Student: The target is a bacterial acyl carrier protein, with this sequence: MTELRETVRQFILANFLQGEDPSNLTDDTELKESGILDSLSTLKLVSFLEETFKVEFEANDLDAGNLASLASIEKLVRSKQK

The starting antibody Fv is: VH: QVQLVQSGAEVKKPGASVKVSCKASGYTSSIDLISWVRQAPGQGLEWMGVITYSGPTLYAQKLQGRVTMTTDTSTSTAYMELRSLRSDDTAVYYCARIINKSGIVWGQGTTVTVSS VL: DIQMTQSPSSLSASVGDRVTITCRASEDVGKSLSWYQQKPGKAPKLLIYAASNLHTGVPSRFSGSGSGTDFTLTISSLQPEDFATYYCQQHYSGLTFGQGTKLEIK

Backbone model:
């Protein structure tokens, strides 16, 4: 697991999955279908990504497919880092 | 303890704009959310929108185009501006800081009266 | 947009009664639902988060249950300070409130 992806994983565990088994969040976990991402957690996640990785997202970047998993989020962030 | 202090009461005419402020007096995290909620006299709570400290905003559909929410990080202050005011915009306007799933702090409320 | 419908709109009850208030979402919201208490002239107070979790400092006579579209707030033995208006709020898509349930003394 890359440092970027692990950073995102730890954020999700600490802020959205308190008290849950950390192994329940894998690279393939469907974040929206599982209920981990809702309106509140999605906005917090986007704010975290922009601040932490010094990137700016546009509306099209935040489509459900781009936030579907840890792997998708990493690919999105790296696409904005050049 | 974190406290939210809102700006004072406003009296406006129809067609004007109002900008309500909401200042946090303690430590704030950049990922905290500020939600705005209003309540007309004798009526229920109506969600207006939510803004992140540094990121995207989500507005209630019926207020799209009339409301703008912003933040000023240097003063830990959130703002809600409602334009093209109508008499049915008369309400108490609350800000609320959403810290996590179980943590929420409310401002004291700001009365806005829109009268002709 | 997700619409939240509370039942009943108002309710009269006596101290000591068991009170049940329901909230129905127009779409599946999972457990992304909170319950609030509001007294006149005051900001709302969080009671229940994530459908069933009691907020810190809230008396244990309050409880919440449900998931998906149907949710219930229960007060097991009504106290004088519980006369207020109660709101559900979903936060799965937007942050919409129910219309409220006013609980009055009989």
């Amino acid at each position: 697991m890359t440092e970027l992806r692990e950073t995102v994983r730890q954020f999700i565990l600490a802020n959205f999955l308190q008290g849950e088994d950390p192994s329940n969040l894998t690279d393939d976990t469907e974040l929206k279908e599982s209920g981990i991402l809702d309106s509140l957690s999605t906005l917090k996640l986007v704010s975290f990504l922009e601040e932490t990785f010094k990137v700016e997202f546009e509306a099209n970047d935040l489509d459900a497919g781009n936030l579907a998993s840890l792997a998708s989020i990493e690919k999105l962030v790296r696409s904005k880092q050049k | 303890q974190v406290q939210l202090v809102q700006s004072g009461a406003e009296v406006k005419k129809p067609g004007a704009s109002v900008k309500v402020s909401c200042k946090a007096s303690g430590y704030t995290s950049s990922i905290d959310l500020i939600s705005w909620v209003r309540q007309a006299p004798g009526q229920g709570l109506e969600w207006m929108g939510v803004i992140t400290y540094s990121g995207p905003t989500l507005y209630a559909q019926k207020l799209q185009g009339r409301v703008t929410m912003t933040t000023d990080t240097s003063t830990s202050t959130a703002y809600m501006e409602l334009r093209s005011l109508r008499s049915d915009d008369t309400a108490v306007y609350y800000c609320a800081r959403i810290i996590n799933k179980s943590g929420i702090v409310w401002g004291q409320g700001t009365t806005v009266t829109v009268s002709s | 947009d997700i619409q939240m419908t509370q039942s009943p709109s108002s309710l009269s009850a006596s101290v000591g009664d068991r009170v049940t208030i329901t909230c129905r979402a127009s779409e599946d919201v999972g457990k992304s639902l909170s319950w609030y208490q509001q007294k006149p002239g005051k900001a709302p107070k969080l009671l229940i988060y994530a459908a069933s979790n009691l907020h810190t400092g809230v008396p244990s006579r309050f409880s919440g249950s449900g998931s998906g579209t149907d949710f219930t707030l229960t007060i097991s033995s009504l106290q004088p300070e519980d006369f207020a208006t109660y709101y559900c709020q979903q936060h799965y898509s937007g942050l919409t409130f129910g219309q409220g349930t006013k609980l009055e003394i009989k």

Where do they meet?

Tutor: Numbering each chain sequentially, the heavy chain lies along a target helix, meeting L40, L43, K44, S47 and F48, plus nearby F11. The light chain hydrogen-bonds to target D38 and S39 and also touches L40. All structures and binding outcomes here are predictions, with no experiment behind them.

Student: What does heavy I31W+L58Q do?

Tutor: Predicted binding is essentially unchanged. In CDR-H1, tryptophan keeps isoleucine's contacts with target F11 and F48 and rests against K44, but loses S47 and the backbone hydrogen bond to K44. Heavy 58 only grazes target S39 and L43 with either side chain. The starting design remains the running best.

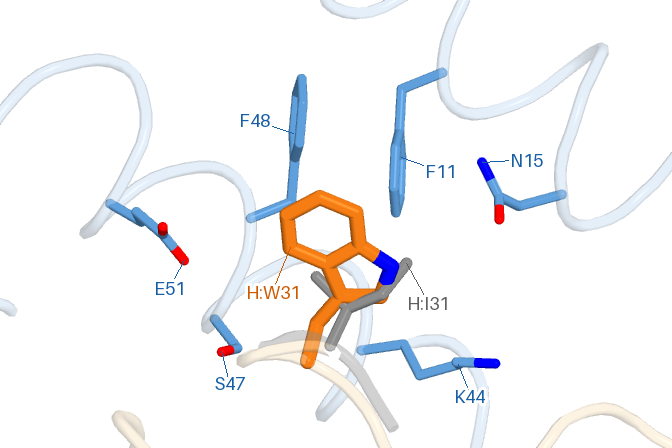
Heavy I31W near target F11, K44 and F48, with the old side chain gray, the new one orange and target residues blue. Only one of the repeated predictions is pictured each time, with dashes for its possible hydrogen bonds; a bond that most other predictions lack is treated as absent in the text.

Student: And heavy V50I with light G94A?

Tutor: This variant ranks about the same, so neither mutation is kept. Heavy 50 still touches target L43, and the light 94 backbone still bonds to target S39. The added carbons find no new partners.

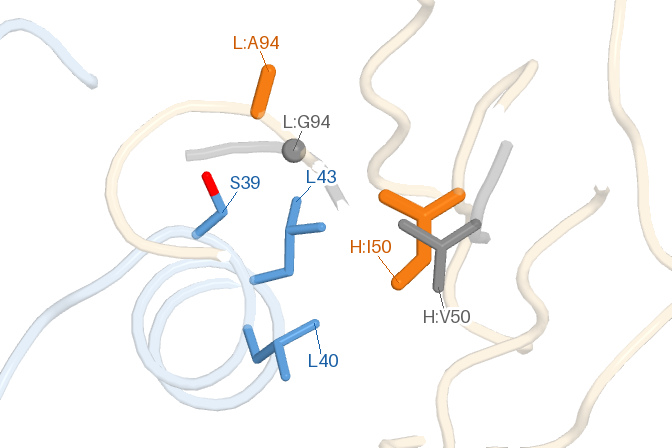
Heavy V50I and light G94A beside target S39, L40 and L43.

Student: What about heavy S30F+I31L?

Tutor: Predicted binding is improved, making this the running best. Heavy 30 trades hydrogen bonds to target S47 and E51 for ring contact with both. Heavy L31 keeps F11, F48 and the backbone bond to K44, while its side-chain contact shifts from S47 to K44. Heavy T52 also leaves S47. Covering more of the helix may outweigh exposed hydrogen bonds, but the credit belongs to the pair.

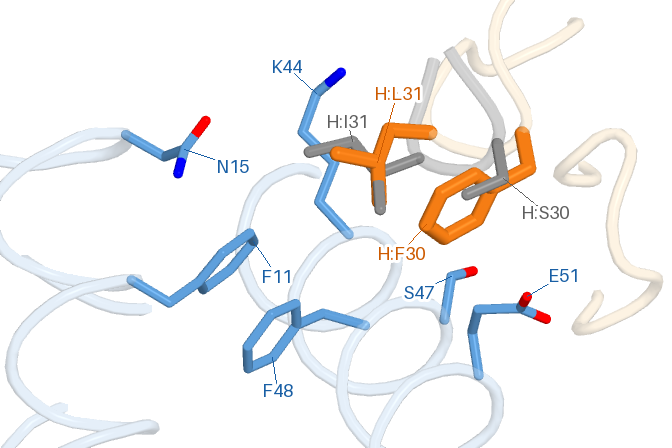
Heavy S30F+I31L with target F11, K44, S47, F48 and E51.

Student: How does heavy F30L+L33N fare on that background?

Tutor: It is predicted to bind more weakly and is dropped. Leucine at heavy 30 has no stable target contact, and asparagine at heavy 33 keeps K44 but loses L40 and L43. Light S32 also loses its bond to target D38, though heavy L31 and P56 pick up S47. An amide probably suits those target leucines poorly, but either mutation could be responsible.

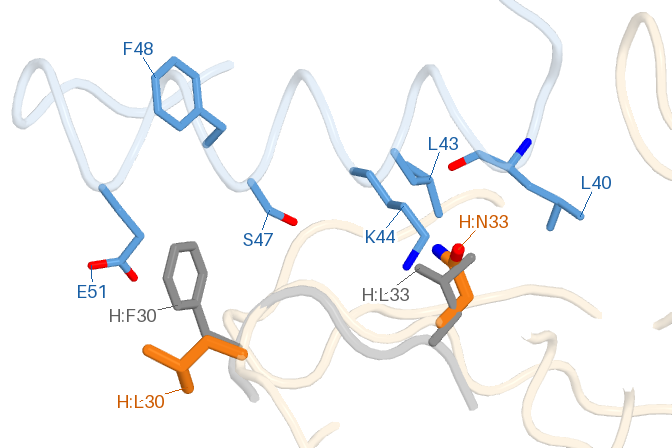
Heavy F30L+L33N facing target L40, L43, K44, S47 and E51.

Student: What happens with light L95W?

Tutor: It ranks worse, so leucine stays. Both side chains touch target L40 from CDR-L3, so the contacts don't explain the loss. The larger ring may fit awkwardly.

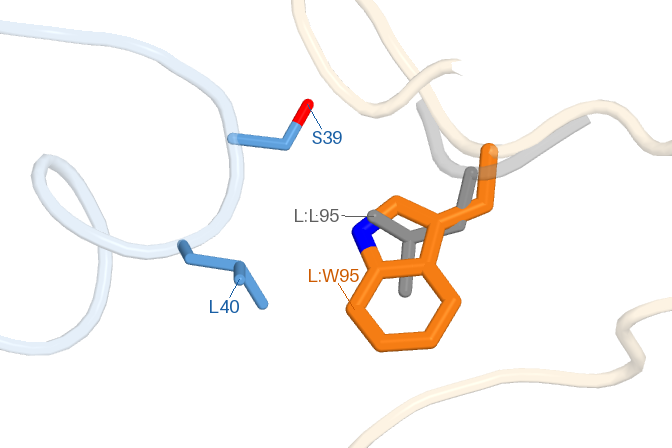
Light L95W next to target S39 and L40.

Student: And light H91R?

Tutor: Predicted binding is reduced, and histidine stays. Arginine retains the L40 contact and the backbone bond with target S39, but loses the hydrogen bond to D38. A positive charge might seem a natural partner for aspartate, yet no salt bridge forms.

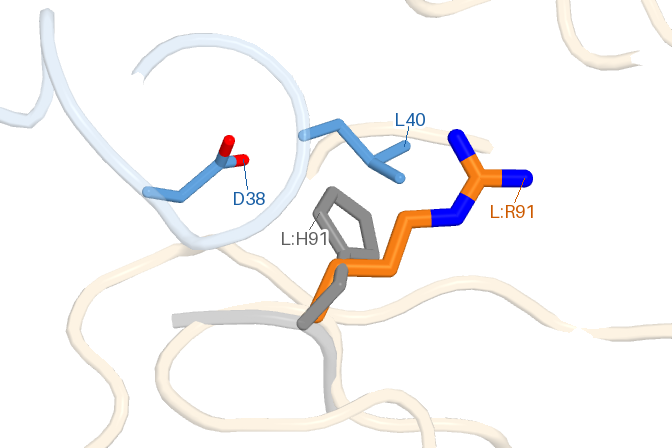
Light H91R beside target D38 and L40.

Student: What does light Y92F change?

Tutor: Predicted binding is about the same, and tyrosine is retained. Phenylalanine loses contact with target K32 but keeps the ring against D38 and the backbone bonds with S39. The hydroxyl appears dispensable here.

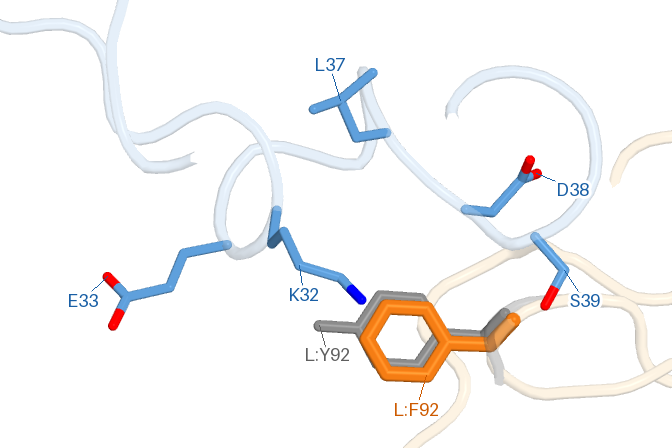
Light Y92F near target K32, D38 and S39.

Student: How about heavy L58D with light L95K?

Tutor: This variant ranks far worse and is discarded. It has no reliably predicted binding arrangement, so its contacts can't be read. Both leucines become charged, one formerly against target L40 and the other skimming S39 and L43. Placing charge by this hydrophobic patch is plausibly costly, though the two effects can't be separated.

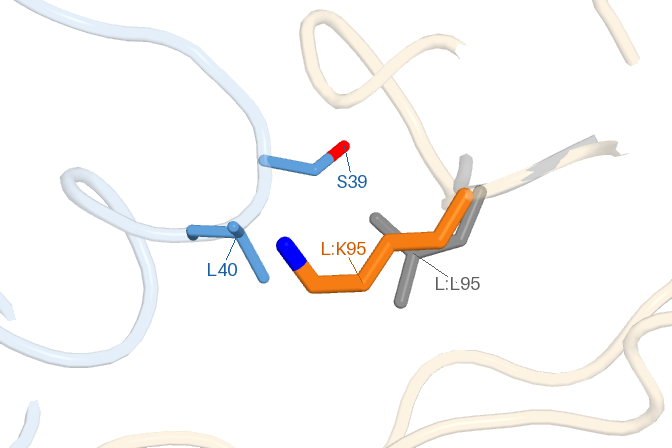
Light L95K near target S39 and L40, with the variant laid onto the earlier design's pose.

Student: What comes of light G30Y?

Tutor: It is predicted to bind more tightly and becomes the running best. This CDR-L1 glycine has no stable target contact, whereas tyrosine lies against target E33, S34 and G35 and hydrogen-bonds to the E33 backbone. A ring with a polar tip seems well suited to extending the interface there.

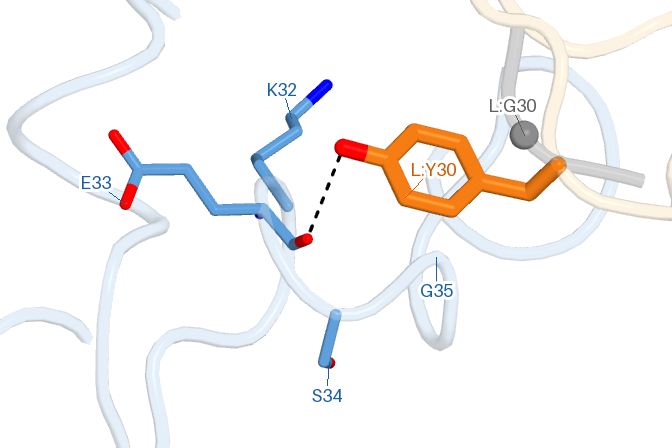
Light G30Y alongside target K32, E33, S34 and G35.

Student: With that tyrosine in place, what does light H91T do?

Tutor: Predicted binding is reduced, so it isn't kept. Threonine preserves the bonds to target D38 and S39 and the contact with L40, leaving no obvious explanation. Histidine may fill the space better; a bond to D38 alone is apparently not enough.

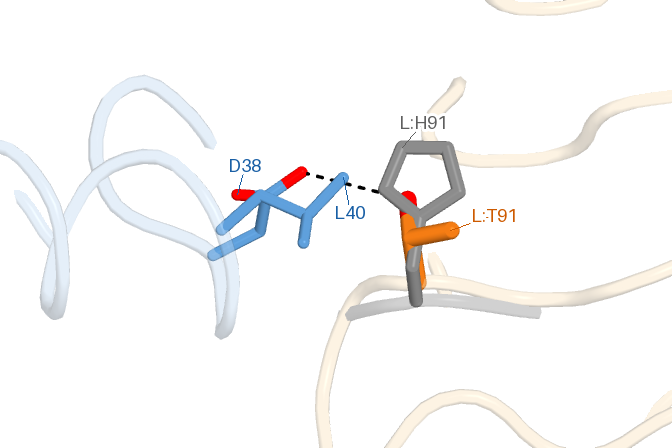
Light H91T beside target D38 and L40.

Student: And heavy L31Y?

Tutor: It ranks worse, and leucine stays. In the running best, heavy L31 touches target F11, S47 and F48. Tyrosine keeps the latter two and the backbone bond to K44 but loses F11, while heavy F30 comes off S47. The neighbouring rings may compete for room.

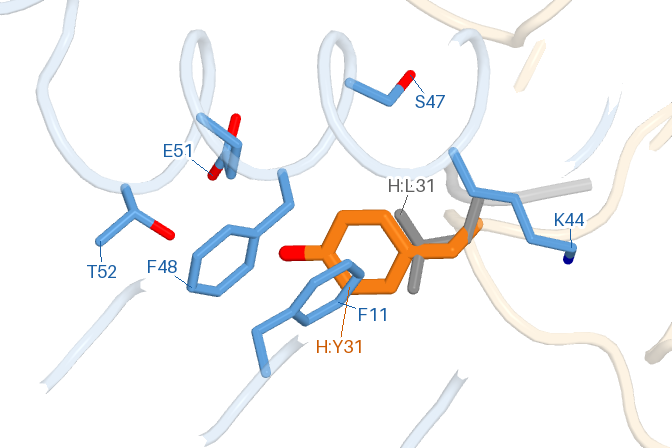
Heavy L31Y among target F11, K44, S47 and F48.

Student: What about heavy T52I+S54A?

Tutor: The variant is predicted to bind more weakly and is set aside. In CDR-H2, position 52 moves from target L43 to K44 and S47, and position 54 loses its faint contact with S47 and E50. Heavy F30 gains a backbone bond to S47 and light Y92 touches K32, but light Y30 loses S34. With so many shifts, no single cause stands out.

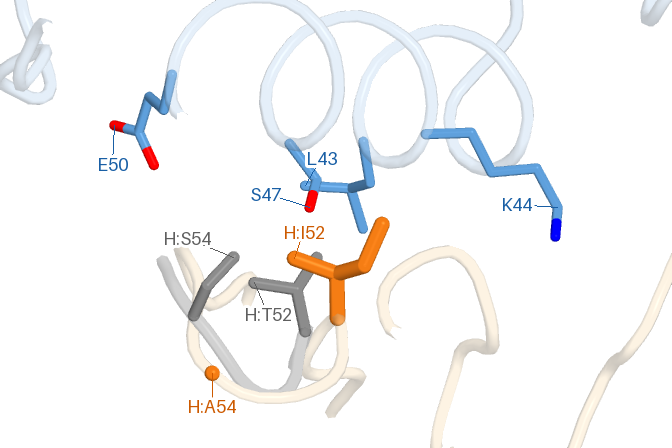
Heavy T52I+S54A facing target L43, K44, S47 and E50.

Student: How does heavy L31W fare?

Tutor: Predicted binding is greatly reduced, so leucine stays again. Tryptophan touches target S47, F48 and E51 but loses F11 and the backbone bond to K44, and heavy F30 leaves S47. A new salt bridge from heavy D32 to target K44 doesn't compensate. The earlier tryptophan variant, with serine at heavy 30, keeps F11 and holds its rank, which suggests that tolerance for bulk depends on the surrounding residues.

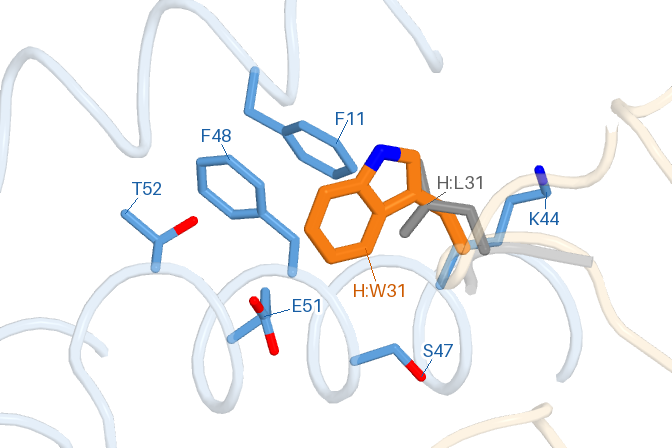
Heavy L31W with target F11, K44, S47, F48 and E51.

Student: And light H91A+Y92V?

Tutor: It ranks far worse and is dropped. Alanine loses the bond to target D38, though it keeps S39 and L40. Valine gives up tyrosine's D38 contact, its bond to the K32 backbone and its backbone-to-backbone bond with S39. Light Y30 also loses its E33 bond and its contacts with S34 and G35. The two original rings may together brace this side of the interface.

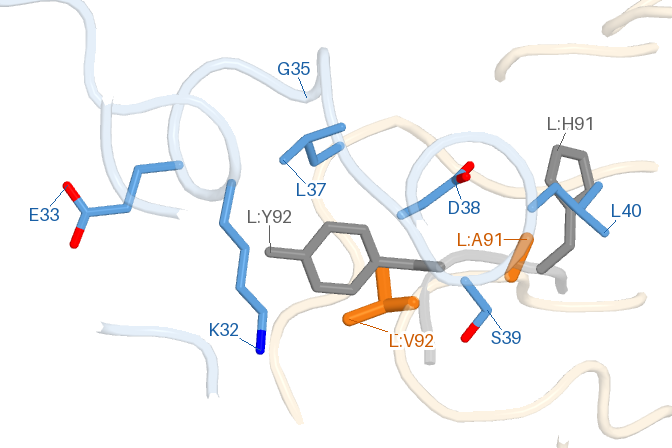
Light H91A+Y92V near target K32, E33, G35, D38, S39 and L40.

Student: What does heavy P56I do?

Tutor: Predicted binding is greatly improved, giving a new running best. Proline in CDR-H2 touches target L43, V46 and L62; isoleucine keeps L62 and exchanges the others for F57. Light Y92 also gains contact and a backbone bond with target K32. The branched side chain probably fits the hydrophobic F57 and L62 better, and removing proline may also let the loop adjust.

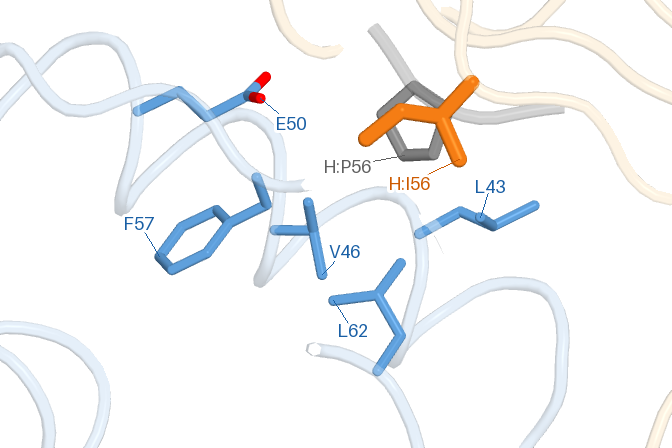
Heavy P56I near target L43, V46, F57 and L62.

Student: And light G94L?

Tutor: Predicted binding is roughly unchanged, so glycine stays. The backbone bond to target S39 persists, and heavy L58 now rests against L43, but the new side chain finds no partner. As with alanine, this position seems to work through its backbone.

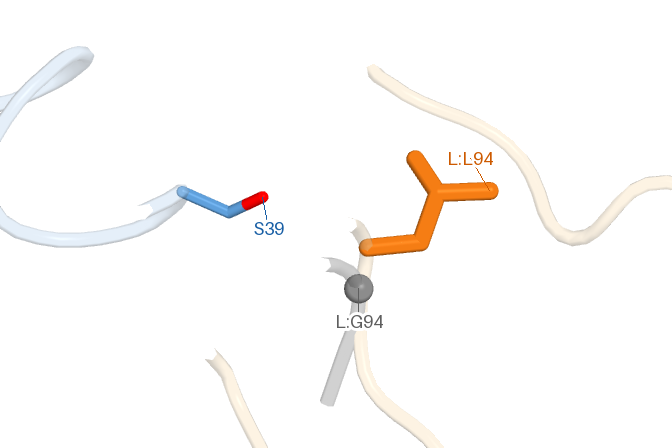
Light G94L beside target S39.

Student: Which design is best overall?

Tutor: The one with heavy S30F+I31L+P56I and light G30Y. It ranks far better than the start, and its interface is confidently predicted. Its sequence is: VH: QVQLVQSGAEVKKPGASVKVSCKASGYTSFLDLISWVRQAPGQGLEWMGVITYSGITLYAQKLQGRVTMTTDTSTSTAYMELRSLRSDDTAVYYCARIINKSGIVWGQGTTVTVSS VL: DIQMTQSPSSLSASVGDRVTITCRASEDVYKSLSWYQQKPGKAPKLLIYAASNLHTGVPSRFSGSGSGTDFTLTISSLQPEDFATYYCQQHYSGLTFGQGTKLEIK

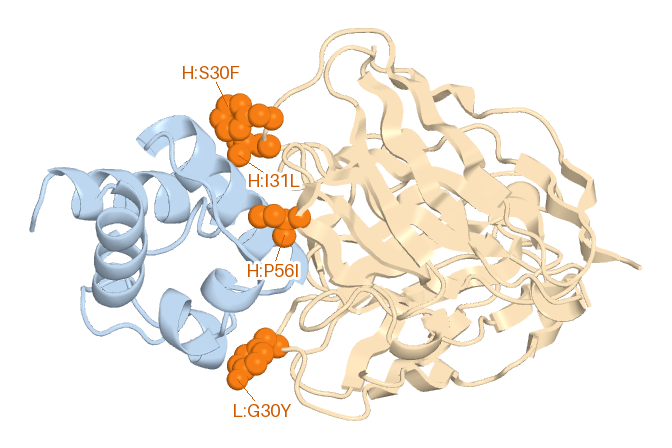
The whole final complex, with the target pale blue, the binder pale orange and side chains that differ from the start as orange spheres.

Student: So what does this target want from a binder?

Tutor: The predictions favor hydrophobic coverage of its helical face: phenylalanine at heavy 30 over target S47 and E51, paired with leucine at heavy 31 reaching F11 and F48, and isoleucine at heavy 56 against F57 and L62. Leucines at heavy 33 and light 95 cover target L40.

On the polar side, they favor histidine at light 91 bonding to target D38, an aromatic ring at light 92, CDR-L3 backbone bonds to S39, and tyrosine at light 30 along target E33 to G35. Light 94 tolerates alanine or leucine without gain.

They disfavor large rings at heavy 31 beside heavy F30, tryptophan at light 95, and replacing light H91. From paired mutations, they also caution against changing heavy T52 and S54 together, and against polar or charged side chains in place of the leucines facing target L40 and L43.